# Editing a minibinder against a winged helix protein

The target was a winged helix DNA-binding domain-containing protein from Actinomycetes, possibly a single domain of it. Its site combined exposed leucine, methionine and proline side chains with several arginines.

Target sequence: MARRMLCGMRHLKDDELVPALSAELGEELRAAAYARVDTVLGPARMLSPLGNYLIARPAARAAAHRITERTDVPLDAAMILGVTADALHVWRADPMLNRVGEHVGQVALDRITDLTVTPGRSWQQVTIVLVGGEKIEIEGRGAAHLLAAAYRESRAG

Starting minibinder, 94 residues: EITLNFAKDESEREEVLDYLVDKFAKNYKKKGKTENIEEKLKLVRKSLKDILAYAAEEGEEITREQLKDMLGNMREEMGGNELLDELYALVDSD

Computed backbone of the complex, before any changes:
Amino acid sequence: MARRMLCGMRHLKDDELVPALSAELGEELRAAAYARVDTVLGPARMLSPLGNYLIARPAARAAAHRITERTDVPLDAAMILGVTADALHVWRADPMLNRVGEHVGQVALDRITDLTVTPGRSWQQVTIVLVGGEKIEIEGRGAAHLLAAAYRESRAG
Amino acid sequence: EITLNFAKDESEREEVLDYLVDKFAKNYKKKGKTENIEEKLKLVRKSLKDILAYAAEEGEEITREQLKDMLGNMREEMGGNELLDELYALVDSD
Repeated sequence: MARRMLCGMRHLKDDELVPALSAELGEELRAAAYARVDTVLGPARMLSPLGNYLIARPAARAAAHRITERTDVPLDAAMILGVTADALHVWRADPMLNRVGEHVGQVALDRITDLTVTPGRSWQQVTIVLVGGEKIEIEGRGAAHLLAAAYRESRAG
Repeated sequence: EITLNFAKDESEREEVLDYLVDKFAKNYKKKGKTENIEEKLKLVRKSLKDILAYAAEEGEEITREQLKDMLGNMREEMGGNELLDELYALVDSD
């Protein structure tokens, strides 16, 4: 009991992310959303609906590693992105289980020249453009479109 | 009550898997659907096994509600899927 309460957060629905993670962080998140590195399997044989997720997991981890090495932005294959007044924060997460892991890092918003979200039925394309022109293309769900609005609001201030 | 909450041990996961597949088979037969039932049950078993293995990889107990959340997230991403609807109903039922 006590150890579980000290960990704080295990399972958060999309609409619980901002209040819970703001409290954990000790500062206001203007937006937060589950996110993942896009993994497109070729014409792989599927034996079950979940098979794509299990097959794609190693590829997603490799892609996240490559992005982190290339950009020094601390991404994970599956994560939560949150925007404060001055930073983009990253938590390890499992979006399928609505499970929240540890805070892994942050990147200052002044290293980001643009953050856009293209609408989608479920997962939305998130594009982060860094100083120097490097692009990070990942996916977000739920309130991910609010990440772009939060970025613009924070940048205007 | 479904016993998914305790599927951390491989032996216990197999017991839960057997229970769920048997429950699915009984419901499927009640609907008079017996043609190709072996192929259907093989698919159902594989899918449930993958789901339980996915949860076990995280190293934590998974509750019935979390499994429903997982199936719900998959259903929303796929935009409608008969198997996922059937598995959701199976897990949601008493």

All structures and binding changes here were computed, not measured, and reflect how a prediction rated each variant's interface. Edits were made to the binder, and each candidate was compared with the reference, the best design up to that point.

## M70→R + E77→I

This pair was predicted to weaken binding. In helix 3, R70 hydrogen-bonded to target H11 but lost methionine's packing on target L50 and M96. I77 gave up a salt bridge to target R36 for more nonpolar contact, and the pose shifted. Either edit could have been responsible.

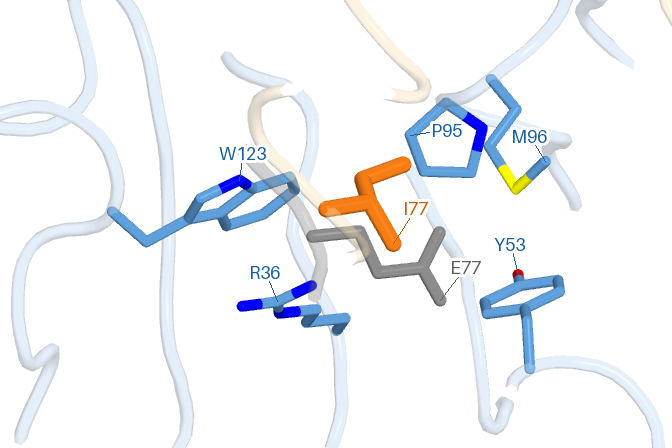
E77→I near target R36, Y53, M96 and W123, with the old side chain gray (old binder laid onto the new pose), the new one orange and target residues blue. Throughout, dashed lines are the polar contacts of just the one model drawn; only those that persist from model to model count as bonds in the text.

## Q66→R + E77→V

The two edits were predicted to be tolerated. R66 stayed against target H11 and hydrogen-bonded to the backbone of target L97. V77 packed on target M96 and W123, suggesting that the lost salt bridge could be compensated.

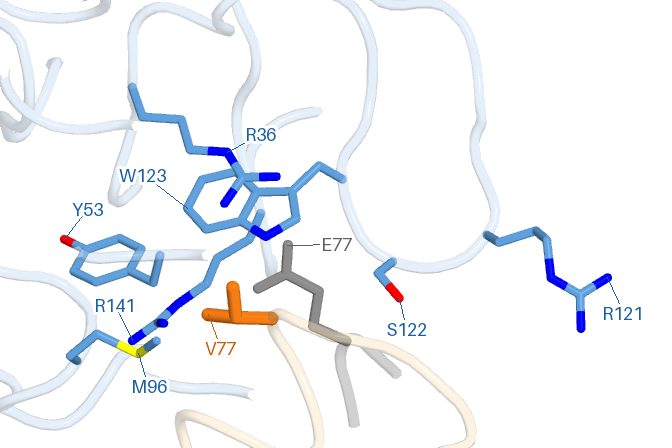
E77→V with target R36, Y53, M96 and W123.

## D69→N + L84→E

The predicted effect was neutral, although the pose moved. Uncharged N69 lost the salt bridge to target K13, and E84 in helix 4 gave up leucine's contact with target P49. Neither contact appeared essential.

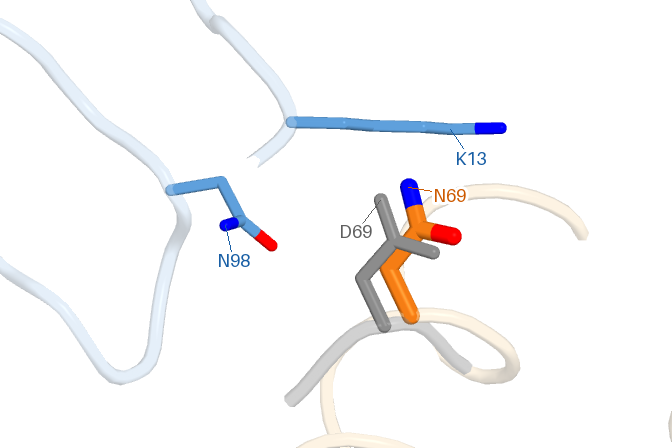
D69→N beside target K13 and N98.

## E60→K + L84→F

Predicted binding stayed about level. In the loop between helices 2 and 3, E60 had rested against target R99, whereas K60 found no stable partner. F84 preserved the nonpolar contact with target P49.

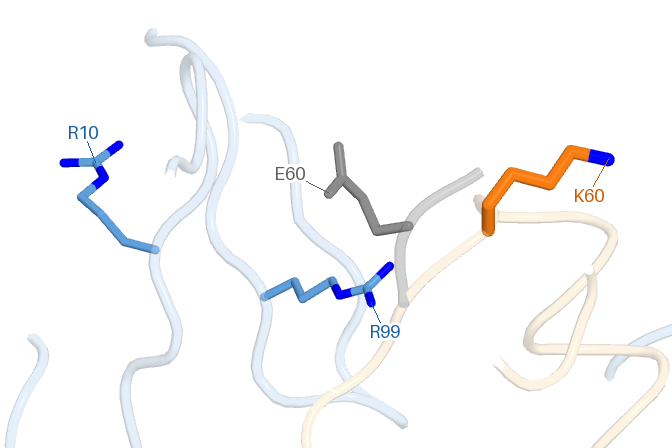
E60→K near target R10 and R99.

## L43→Q + D50→Q

These helix 2 edits left the modelled interface about as good as before. Binder position 43 only grazed the target with either side chain. Q50 kept aspartate's hydrogen bond to target S48, though not its packing on target L50 and L54.

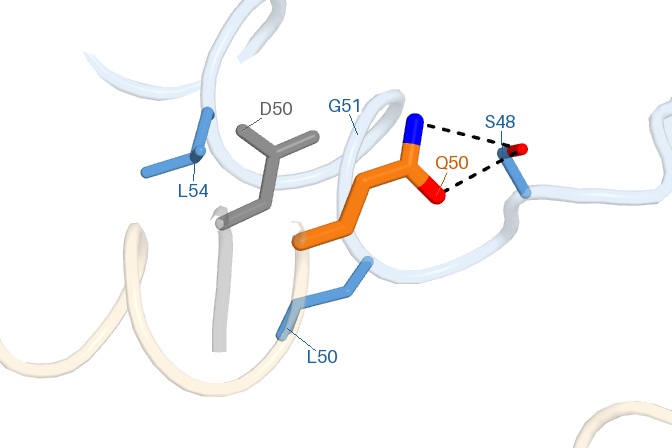
D50→Q with target S48, L50, G51 and L54.

## I51→D + E60→R

The modelled interface deteriorated sharply, and the binder could not be placed reliably. I51 had packed on target L50, a poor neighbour for a carboxylate, while an arginine at binder position 60 might repel target R99. Both explanations remained conjecture.

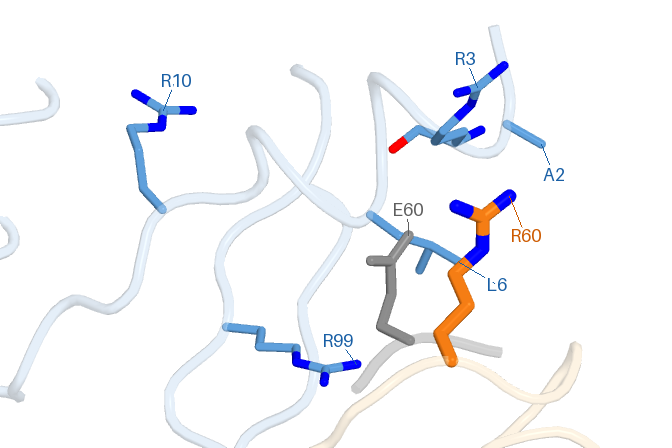
E60→R near target R10 and R99.

## I51→D + Q66→K

This candidate was predicted to impair binding. It removed I51's nonpolar contact and replaced the glutamine bonded to target H11, leaving the pose uncertain. Two setbacks sharing I51→D cast suspicion on that edit, though it was never tested alone.

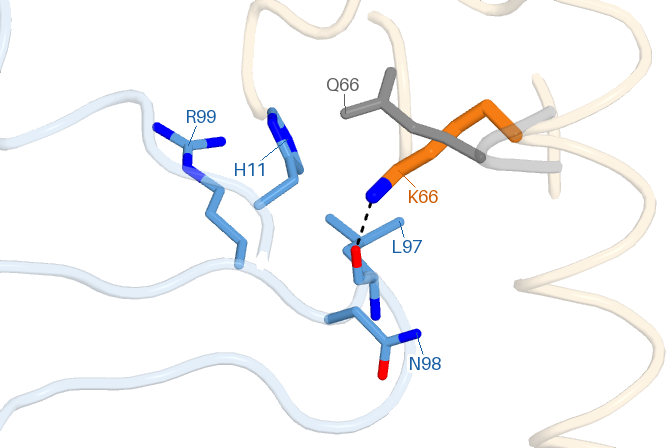
Q66→K with target H11, L97, N98 and R99.

## E60→Y + N73→M

The predicted effect was strongly negative, with no dependable pose. In helix 3, N73 had hydrogen-bonded to target N98 and the backbone of target P95 and M96. Methionine cannot reproduce that network, a plausible cause, although the loop tyrosine may have contributed.

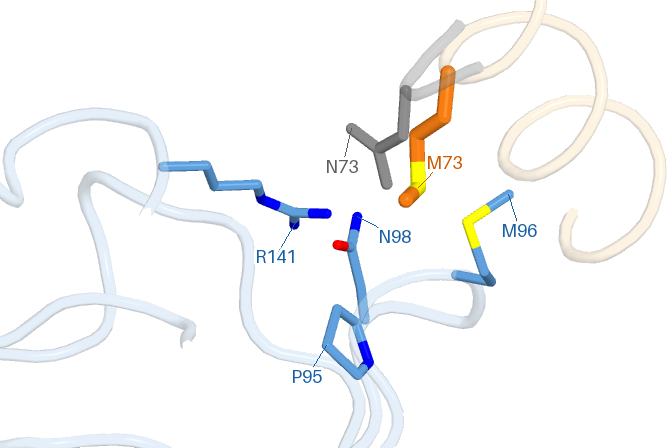
N73→M among target P95, M96, N98 and R141.

## M70→L

This single edit was predicted to be tolerated. Leucine packed on target L50, M96 and L97 just as methionine had, suggesting that either nonpolar shape suited the patch.

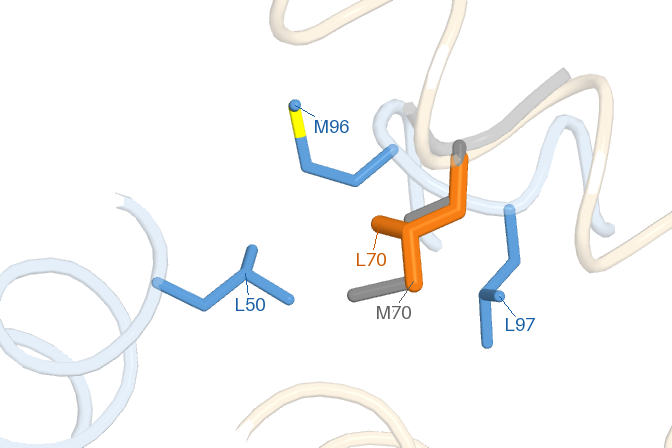
M70→L against target L50, M96 and L97.

## Y54→S + E77→W

Together these were predicted to be highly damaging. Y54 in helix 2 had packed on target L54, R57, M96 and L97 and hydrogen-bonded to target D94, a surface serine is too small to cover. Bulky W77 might also have crowded its site, but no reliable pose emerged to check this.

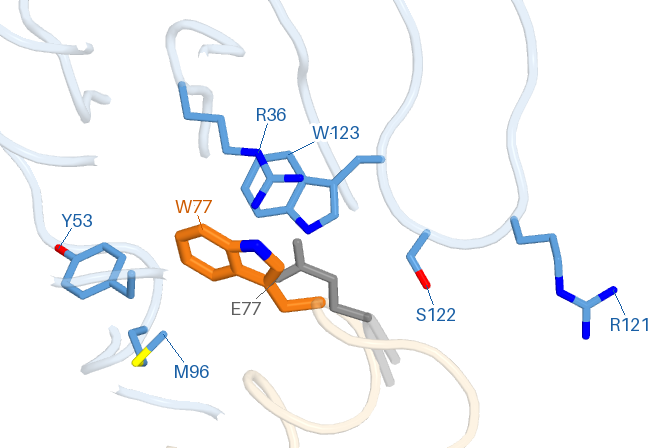
E77→W near target R36, Y53, M96 and W123.

## M74→E

The edit was predicted to weaken binding. In helix 3, M74 had packed on target P49, L50, Y53 and M96. Glutamate kept only the proline contact and the binder shifted, probably because a charge suited this hydrophobic surface poorly.

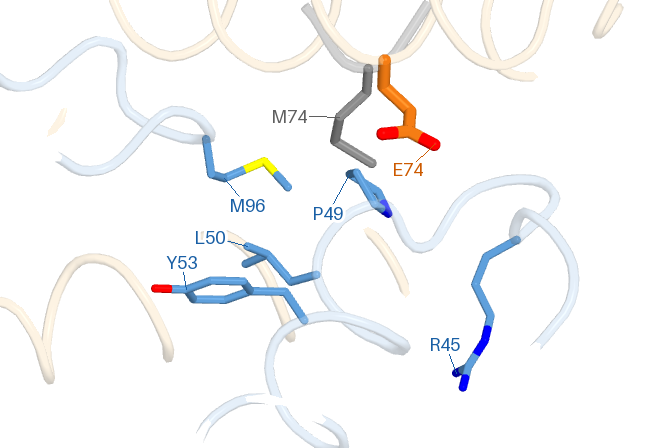
M74→E with target P49, L50, Y53 and M96.

## K46→M + E76→S

Little changed in predicted binding. Binder M46 still touched target L47 but no longer target S48. S76 kept the hydrogen bond to target R121, which came from the binder's backbone and so needed no particular side chain.

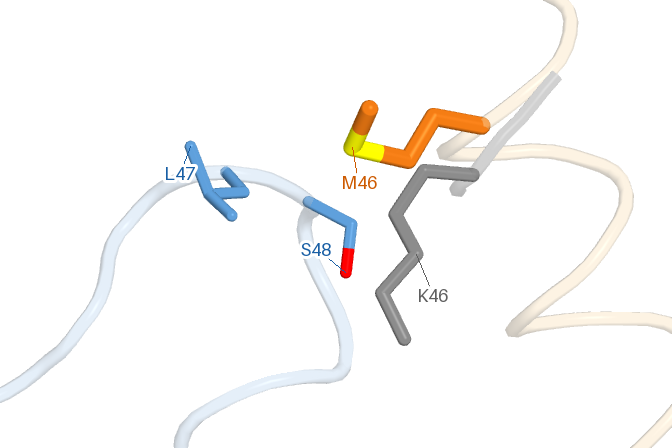
K46→M beside target L47 and S48.

## D69→I

The modelled interface improved greatly, and this candidate became the reference. The helix 3 residue traded its salt bridge to target K13 for packing on target L97 and N98. Elsewhere, binder E58 and E77 gained salt bridges to target R99 and R45, respectively. Since asparagine here had brought no gain in its paired test, nonpolar packing probably mattered more than removing the charge.

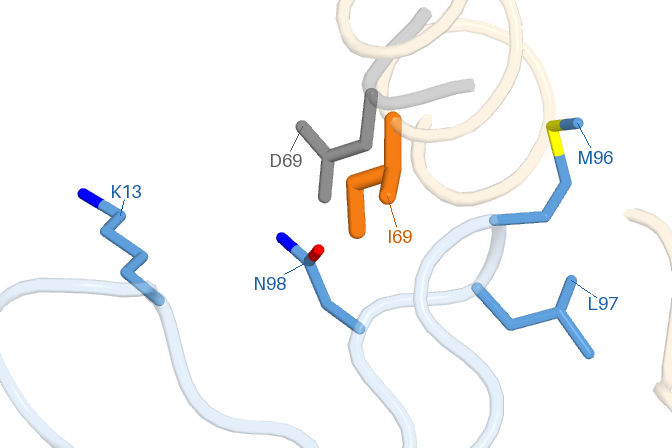
D69→I with target K13, M96, L97 and N98.

## E60→K + G79→S

The predicted effect was negative. In the new reference, E60 formed a salt bridge with target R99, hydrogen-bonded to target H11 and packed on target L97. K60 lost these and put a like charge beside that arginine. E60's larger role may explain why lysine had been tolerated earlier, though loop edit G79→S, which removed a faint contact with target R121, could also have contributed.

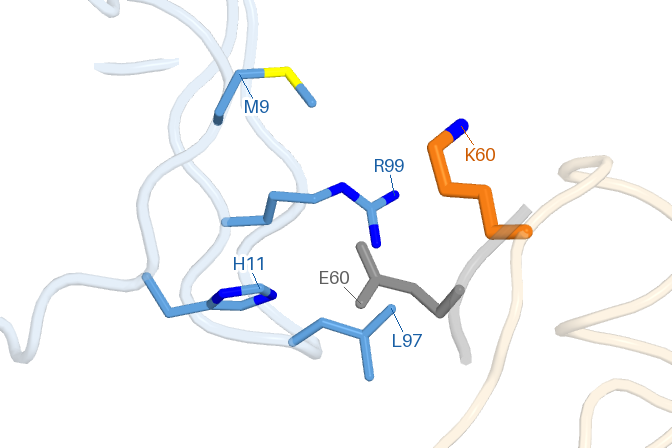
E60→K with target H11, L97 and R99.

## D50→N + E58→K

This helix 2 pair was predicted to strengthen binding and was carried forward. E58 had formed salt bridges with target R57 and R99 but lay close to acidic target D94. K58 reversed the arrangement, pairing with that aspartate while sitting near target R57, R61 and R99. N50 only brushed target G51 and L54. With such mixed electrostatics, the contacts did not clearly explain the gain.

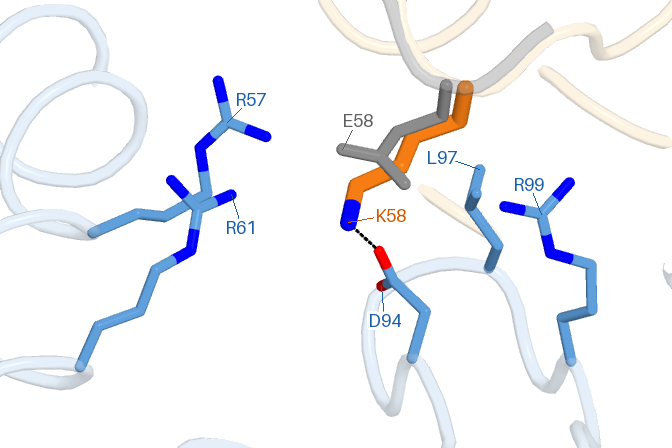
E58→K among target R57, R61, D94, L97 and R99.

## A55→L + Q66→R

These edits were predicted to be advantageous, and the candidate became the reference. L55 in helix 2 reached just far enough to graze target L97. Q66 had been resting on that leucine, whereas R66 packed on and hydrogen-bonded to target H11. Either new contact may have helped.

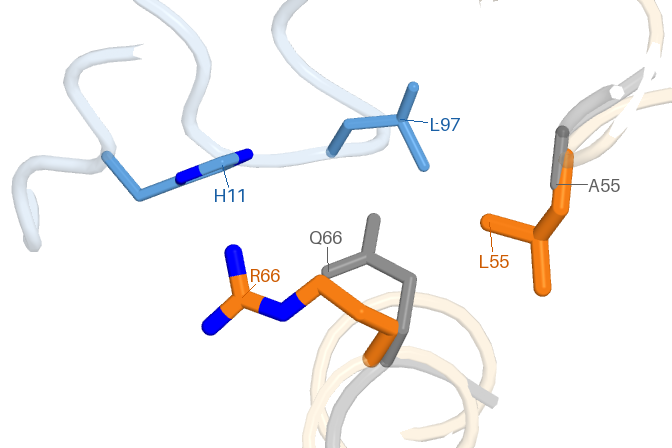
A55→L + Q66→R with target H11 and L97.

## N73→W + E76→S

The pair was predicted to impair binding severely. W73 packed on target M96 and R141 and kept a hydrogen bond to target N98, but lost those to the target backbone. S76 lost its bond to target R121. Because E76→S had been tolerated before, tryptophan was the likelier cause.

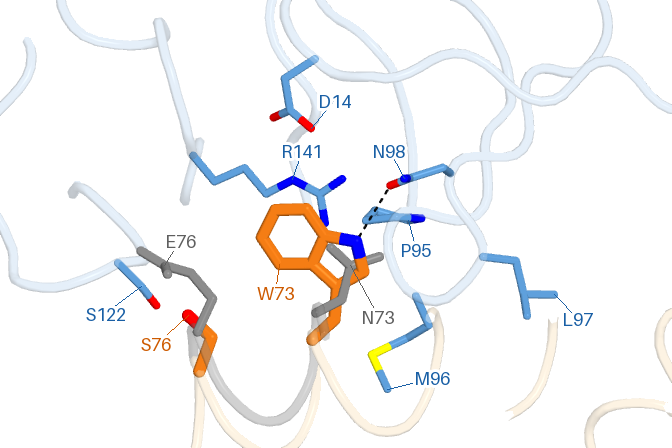
N73→W + E76→S near target P95, M96, N98, S122 and R141.

## The resulting design

The best design carried D50→N + A55→L + E58→K + Q66→R + D69→I. It had a confidently modelled interface and was predicted to bind far better than the start.

Final sequence: EITLNFAKDESEREEVLDYLVDKFAKNYKKKGKTENIEEKLKLVRKSLKNILAYLAEKGEEITRERLKIMLGNMREEMGGNELLDELYALVDSD

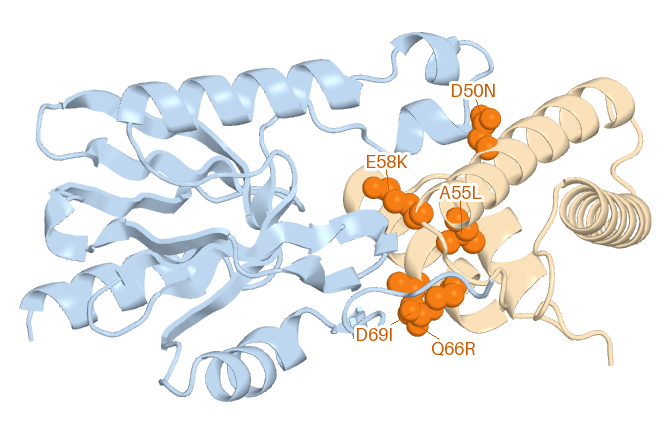
The whole final complex, with the target pale blue, the binder pale orange and side chains that differ from the start as orange spheres.

## What the target wants from a binder

The predictions favored nonpolar cover around target M96 and L97, supplied by binder Y54, I69, M74 and methionine or leucine at position 70. Isoleucine at 69 was the clearest single gain. In the final model, binder Y54 and M74 also met target M46, and M74 touched target P43, in place of their earlier neighbours.

Around this core, the predictions favored small, polar N73 bonding to the target backbone and acidic E60 facing target R99. Binder K58 beside target D94 and R66 against target H11 were each supported only as part of a pair. Binder positions 43, 46, 76 and 84 appeared more permissive.

The clearest thing to avoid was an acidic residue at binder position 74. Paired edits also argued against aspartate at 51, arginine at 70, serine at 54, large nonpolar residues at 73, and a positive charge at 60 once that position had paired with target R99.